Minibinder design against an Acidobacteriota acyl-CoA thioesterase

The target was an acyl-CoA thioesterase from an Acidobacteriota bacterium.

Target sequence: MKGGGVEHFVTRRQVEFADTDSGGVVHFSRYLIFMETAEHQFLASRGIDVDTRIQGKRVSWPRVSARCSYSRPLVFGDQIQIEVTVVRCGRTSMTYAFVLRRGDEEVACGEMTSVCCVIEPDGRFTAIPIPEELSVRLDGGGSGS

Starting minibinder: MSERRDLPAREREEAGRIIVEATLETDDRRITVEVSIPADLDEYAQRSLRSRALEELERLARS

Structure prediction before any mutation:
Amino acid sequence: MKGGGVEHFVTRRQVEFADTDSGGVVHFSRYLIFMETAEHQFLASRGIDVDTRIQGKRVSWPRVSARCSYSRPLVFGDQIQIEVTVVRCGRTSMTYAFVLRRGDEEVACGEMTSVCCVIEPDGRFTAIPIPEELSVRLDGGGSGS
Amino acid sequence: MSERRDLPAREREEAGRIIVEATLETDDRRITVEVSIPADLDEYAQRSLRSRALEELERLARS
């Protein structure tokens, strides 16, 4: 039975050998990569690809901040759940919170902020208001499936 | 070569945690990374915290 209330996106992953150092412990830099991957999976669940075109322009989400509080080390073979929550949908930015758990134990938490940008022909990023087409998907306001 | 400055990673201890903050500014971006770990976590993990923060900053800048 689902809890039936607040939407939380949850994904699972297993710690792989490539995530660890020679002692079998996850490099702390990998926790931010786990969060980034979970964010991309959340976006995909809402129909948003990381390489998205809106009205012929490429839309991208460069990150401008990342925060990670590590609580417990992870080791090769650990199974973790990553809960993703939208904590702020701003005019040009999105902020996501992450909680990483091994069983019932929280091993890390974090927060990331990305800015909605178009990629200009010269390669520069220009911040834009989040297009309505995307904001409705992020608010949970009507996936077309 | 892209222009990068060695921005000092700043460390502090607060509420039983060691906190490292690093910021990178380029011509058109400002990116901030903050990482923290319990102060009583093993010494190896503590010693690598600064390099981890800088690695993440560089990774985000390559986007």
């Amino acid at each position: 039975m689902k809890g039936g209330g607040v939407e939380h996106f949850v994904t699972r992953r297993q710690v792989e050998f490539a995530d660890t150092d020679s002692g079998g412990v996850v490099h702390f830099s990998r926790y931010l990569i786990f969060m980034e991957t979970a964010e991309h999976q959340f976006l995909a669940s809402r129909g948003i690809d990381v390489d998205t075109r809106i009205q012929g322009k490429r839309v991208s989400w460069p990150r401008v901040s990342a925060r990670c509080s590590y609580s417990r080390p992870l080791v090769f073979g650990d199974q973790i759940q990553i809960e993703v929550t939208v904590v702020r949908c701003g005019r040009t930015s999105m902020t996501y919170a992450f909680v990483l758990r091994r069983g019932d134990e929280e091993v890390a938490c974090g927060e990331m902020t990305s800015v909605c940008c178009v990629i200009e022909p010269d390669g520069r990023f220009t911040a834009i208001p989040i297009p309505e087409e995307l904001s409705v998907r992020l608010d949970g306001g009507g996936s077309g499936s | 070569m892209s222009e990068r400055r060695d921005l000092p990673a700043r460390e502090r201890e607060e509420a039983g945690r060691i906190i490292v903050e690093a910021t990178l500014e380029t011509d058109d971006r400002r990116i901030t990374v903050e990482v923290s770990i319990p102060a009583d976590l093993d010494e190896y993990a503590q010693r690598s915290l600064r390099s981890r923060a800088l690695e993440e900053l560089e990774r985000l800048a390559r986007s």

All structures and binding effects described here were computed, not measured.

Trial 1 changed binder residues P8→S, I31→V and V35→L, and ranked better than the start. On the binder's third strand, L35 lay against target F28, whereas valine had met Y70. V31 settled against target V64, which isoleucine had only grazed, and position 8 stayed off the interface. Improved nonpolar fit may explain the gain, and all three changes entered the running best.

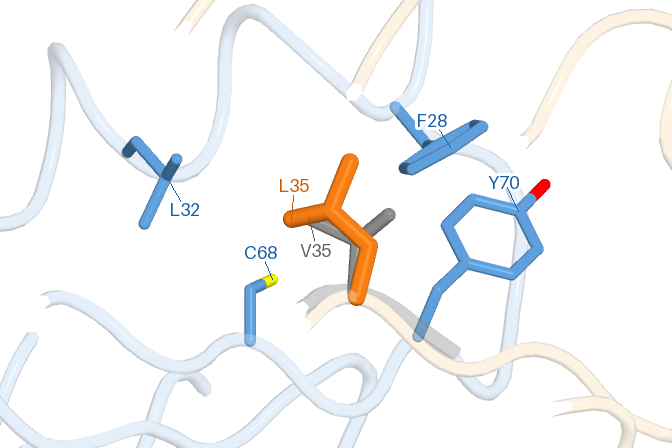
V35→L beside target F28, L32, C68 and Y70, with the old side chain gray, the new one orange and the target's residues blue. In every panel, a dashed line is a polar contact in that particular model; the text counts only contacts that most of the models share.

Trial 2, A45→T in the binder's helix, was predicted to strengthen binding. Alanine had made no lasting contact, but the larger threonine reached target F28, and binder L35 now touched target L32. Covering the aromatic ring probably helped. T45 was kept.

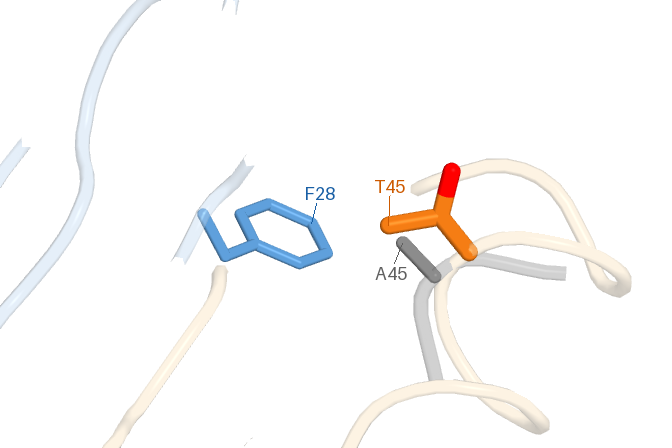
A45→T beside target F28.

Trial 3 combined R29→Y, L35→I and S48→I, and ranked far worse. I35 met target Y70 instead of L32, while positions 29 and 48 lost their faint contacts. Binder T45 left target F28, and binder S36 lost its hydrogen bond to target S69. Isoleucine, branching near the backbone, may have fitted less well than leucine.

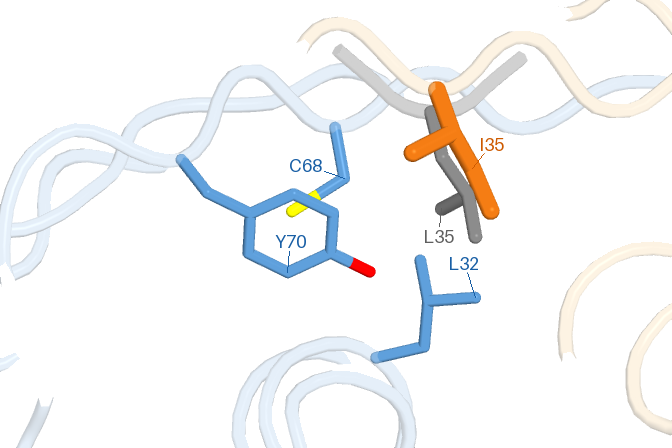
L35→I with target L32, C68 and Y70.

In trial 4, E21→R, Q46→R and R52→T were favored by the calculation. Neither new arginine engaged the target. In the helix, T52 gave up arginine's hydrogen bond to target H27 and rested on F28 and S29. Binder L35 gained target C68 and Y70, and binder S48 gained F28, so a smaller residue at 52 may have let the surfaces close together. This became the running best.

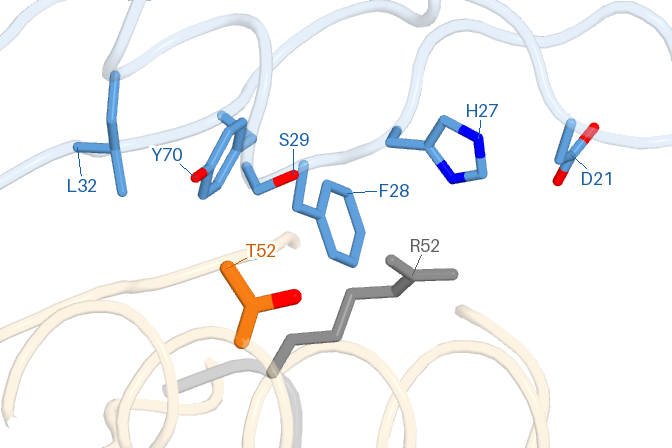
R52→T among target D21, H27, F28, S29, L32 and Y70.

Trial 5, R59→K, was predicted to be tolerated, with essentially no change in rank. Either residue at this helix position formed a salt bridge with target E36, suggesting that the positive charge was what counted. The running best retained R59.

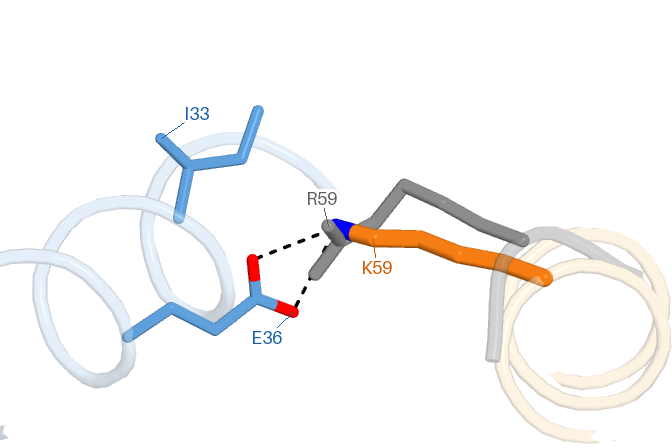
R59→K near target I33 and E36.

Trial 6, S48→D, was predicted to weaken binding and was dropped. Aspartate traded serine's contact with target F28 for a hydrogen bond to H27, and binder L49 lost target Y70. The new bond apparently did not repay the lost packing, and an acid may be unwelcome near target D21.

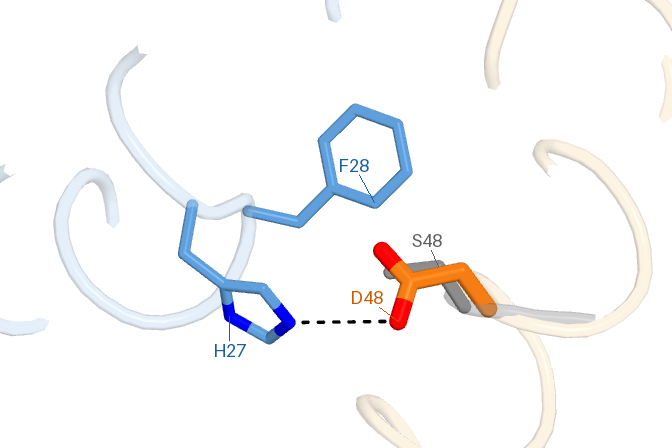
S48→D beside target H27 and F28.

Trial 7 introduced R17→H, R30→Y and R59→M, which the calculation strongly disfavored. On the binder's second strand, histidine did not maintain arginine's hydrogen bond to the backbone of target Y70. Neutral M59 lost the salt bridge with target E36, while position 30 still only brushed target V64. The bond from binder S36 to target S69 also disappeared. Any of these polar losses could have contributed.

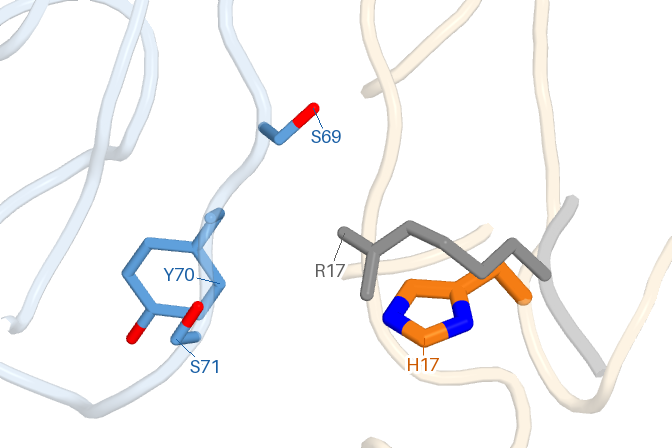
R17→H near target S69, Y70 and S71.

Trial 8, with R17→D, S48→A and E56→L, was predicted to bind far worse. Short, acidic D17 lost the bond to the target Y70 backbone, and A48 scarcely reached target F28. L56 added target S29 to its existing L32 contact, but binder L35 withdrew from target L32 and C68, and binder S36 again lost its bond to S69. The losses seem to have outweighed the added contact.

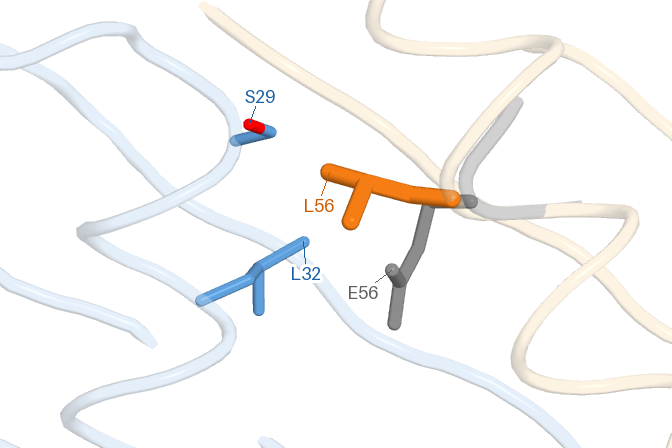
E56→L beside target S29 and L32.

Trial 9 made V31→D, L49→Q and L60→K, and ranked far worse. The variant could not be placed reliably on the target, so its contacts are unknown. Previously V31 had covered target V64, L49 had met F28 and Y70, and L60 had lain on R63 and S65. Making these nonpolar side chains polar or charged plausibly removed too much packing.

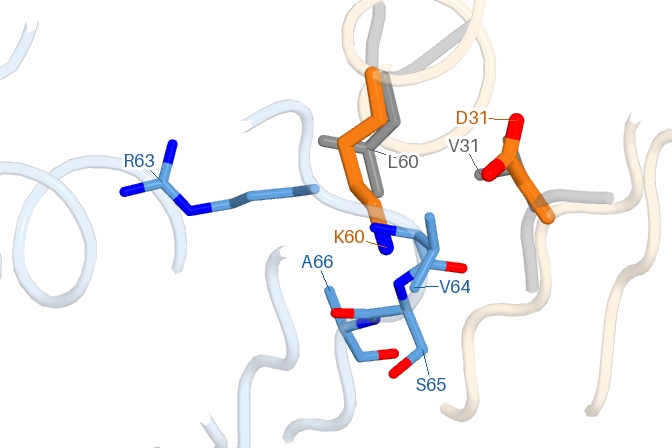
L60→K and V31→D, laid onto the earlier design's pose, with target R63, V64, S65 and A66.

For trial 10, E34→L, S48→A and L60→A were predicted to be damaging. L34 preserved the backbone hydrogen bonds to target A66 and C68, as expected for bonds that need no side chain, and A48 still met target F28. A60, however, lost target S65 and hardly reached R63, making it the most visible suspect.

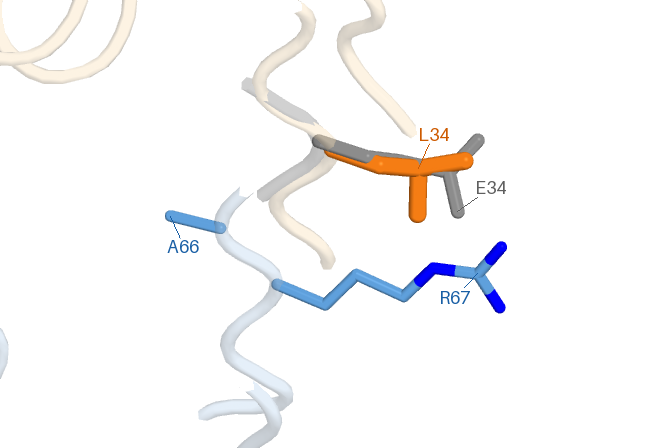
E34→L beside target A66 and R67.

Trial 11, comprising R17→L, S36→G and L60→F, was strongly disfavored. L17 could not bond to the target Y70 backbone. G36 kept the backbone pairing with target C68 and Y70 but had no hydroxyl for S69. Bulky F60 reached target E36, R63 and A66, yet binder L35, S48 and L49 lost target C68, F28 and Y70, respectively. Both missing bonds and looser packing may have mattered.

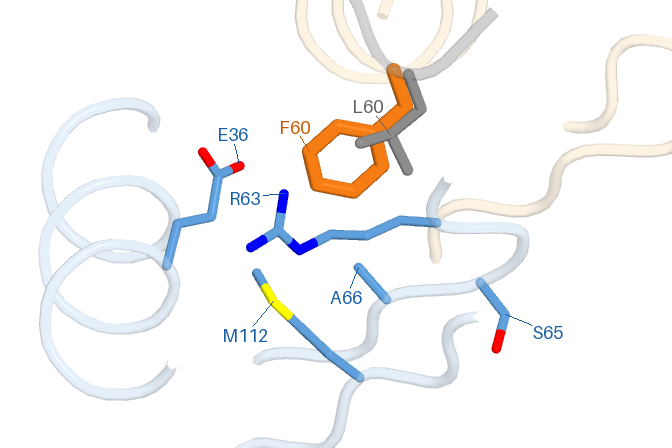
L60→F among target E36, R63, S65, A66 and M112.

Trial 12 changed E34→R, T52→V and L60→N, and ranked worse. R34 kept its backbone bonds but lay against the like-charged target R67. V52 reproduced threonine's contacts, and N60 hydrogen-bonded to target R63 while leaving S65. Binder V31 lost target V64, and binder S48 and L49 lost F28, which perhaps cost more than the new bond supplied.

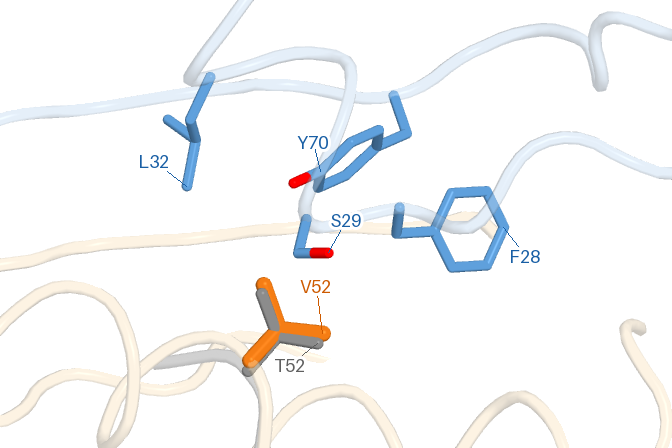
T52→V with target F28, S29, L32 and Y70.

In trial 13, D40→T, T52→D and L60→I were predicted to weaken binding greatly. Loop position 40 remained clear of the target. D52 lost target S29 and put a charge against F28, probably a poor match, while I60 retained only target R63. Binder L35, S48 and L49 also shed contacts.

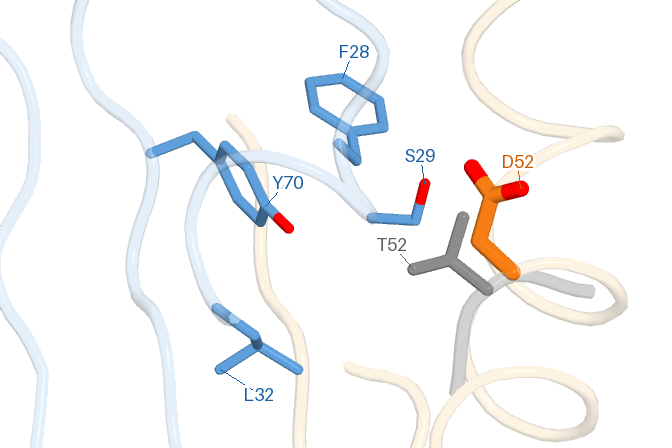
T52→D with target F28, S29, L32 and Y70.

Trial 14, L35→V alone, was predicted to bind worse. Leucine had spanned target L32, C68 and Y70, whereas the shorter valine reached only Y70. Binder S48 and L49 also came away from target F28 and Y70, respectively. This reversal isolated leucine's advantage, which likely came from filling the nonpolar space between the target's helix and strand.

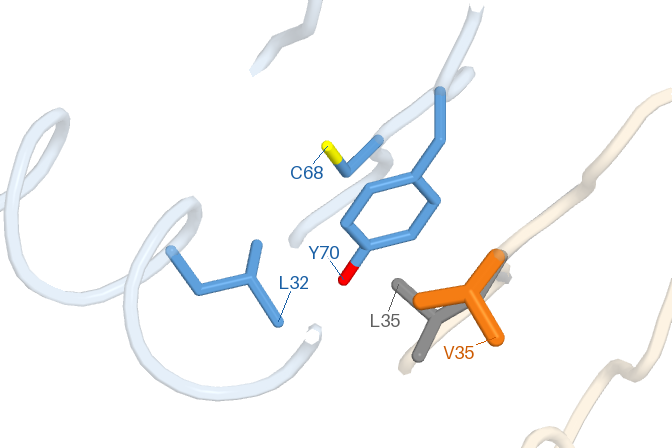
L35→V with target L32, C68 and Y70.

Trial 15 brought V33→I, L35→N and T45→R, and ranked much worse. I33, like valine, only skimmed target A66, and R45 touched target V25 as well as F28. N35 hydrogen-bonded to the target C68 backbone and kept Y70 but lost L32. An amide seems a poor substitute for leucine in this nonpolar space.

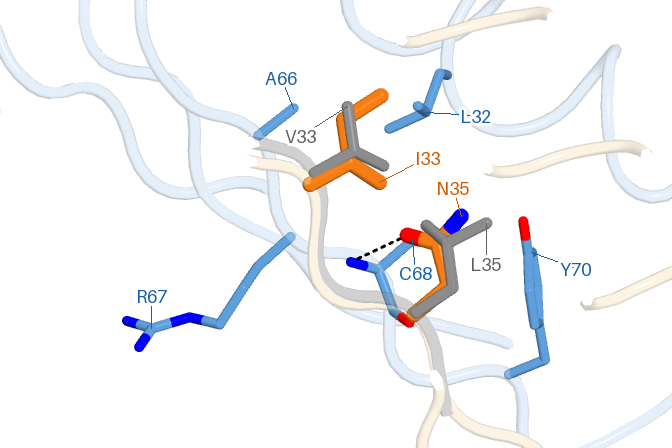
L35→N and V33→I near target L32, A66, R67, C68 and Y70.

Trial 16, with T32→F, L35→E and I37→W, was predicted to be highly damaging. F32 kept its backbone bonds to target V64 and A66 and added contact with S65 and R67. W37 met target F28 and Y70, as isoleucine had. E35 lost target L32 and C68, and charge at that site was a likely penalty, which a new salt bridge from binder E34 to target R67 did not offset.

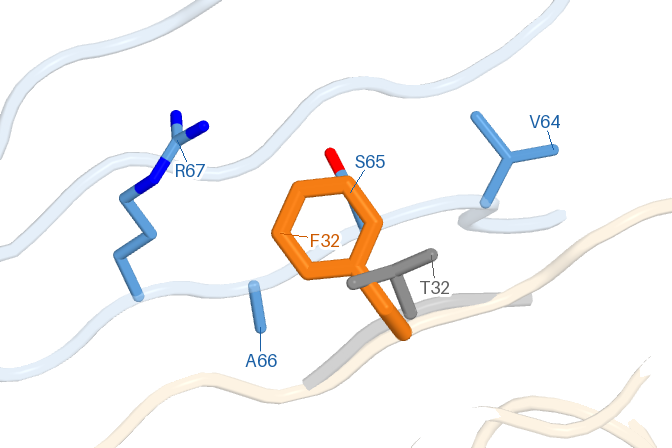
T32→F along target V64, S65, A66 and R67.

Trial 17 combined D40→T, L41→A and S48→K, and was predicted to be advantageous. Neither loop position held a contact before or after. K48 stayed against target F28 and added a salt bridge to target D21. Lysine's hydrocarbon stem and charged tip suit this pairing and probably drove the gain, although it was not tested alone. All three changes were kept.

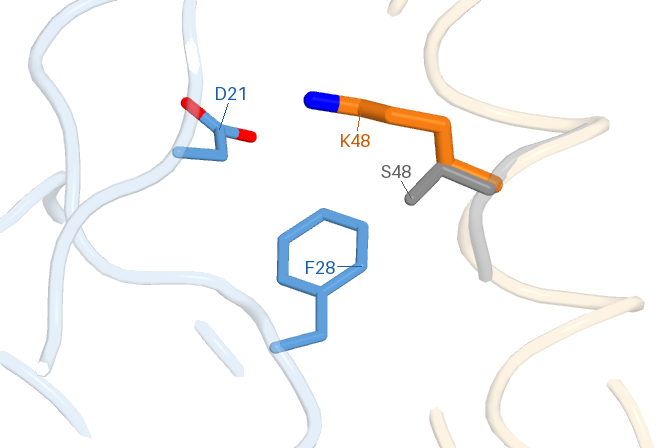
S48→K beside target D21 and F28.

The trial 17 design was the overall best, ranking far above the start with a confidently predicted interface. It carried P8→S, E21→R, I31→V, V35→L, D40→T, L41→A, A45→T, Q46→R, S48→K and R52→T.

Final minibinder: MSERRDLSAREREEAGRIIVRATLETDDRRVTVELSIPATADEYTRRKLRSTALEELERLARS

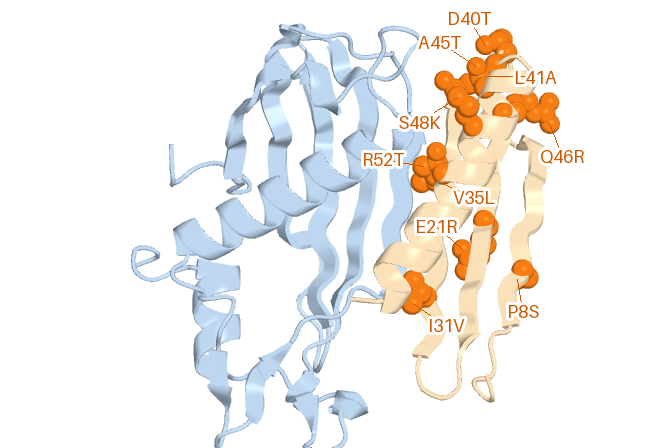
The whole final complex, with the target pale blue, the binder pale orange and side chains that differ from the start as orange spheres.

Against this target, the predictions favor a binder strand whose backbone at 32, 34 and 36 pairs with target V64, A66, C68 and Y70. Beside it, they favor leucine at binder 35 and close packing around target F28 from binder I37, T45, K48, L49 and a compact, uncharged residue at 52. Binder V31 and L60 cover target V64 and R63. The favored polar partners are binder R17 for the target Y70 backbone, S36 for target S69, lysine at 48 for target D21, and arginine or lysine at 59 for target E36.

The predictions disfavor valine at binder 35 and aspartate at 48, each tested alone. On the weaker evidence of combined changes, they also argue against isoleucine or polar residues at 35, an acid at 52, and replacing R17 or L60. New hydrogen bonds did not rescue designs that gave up nonpolar packing.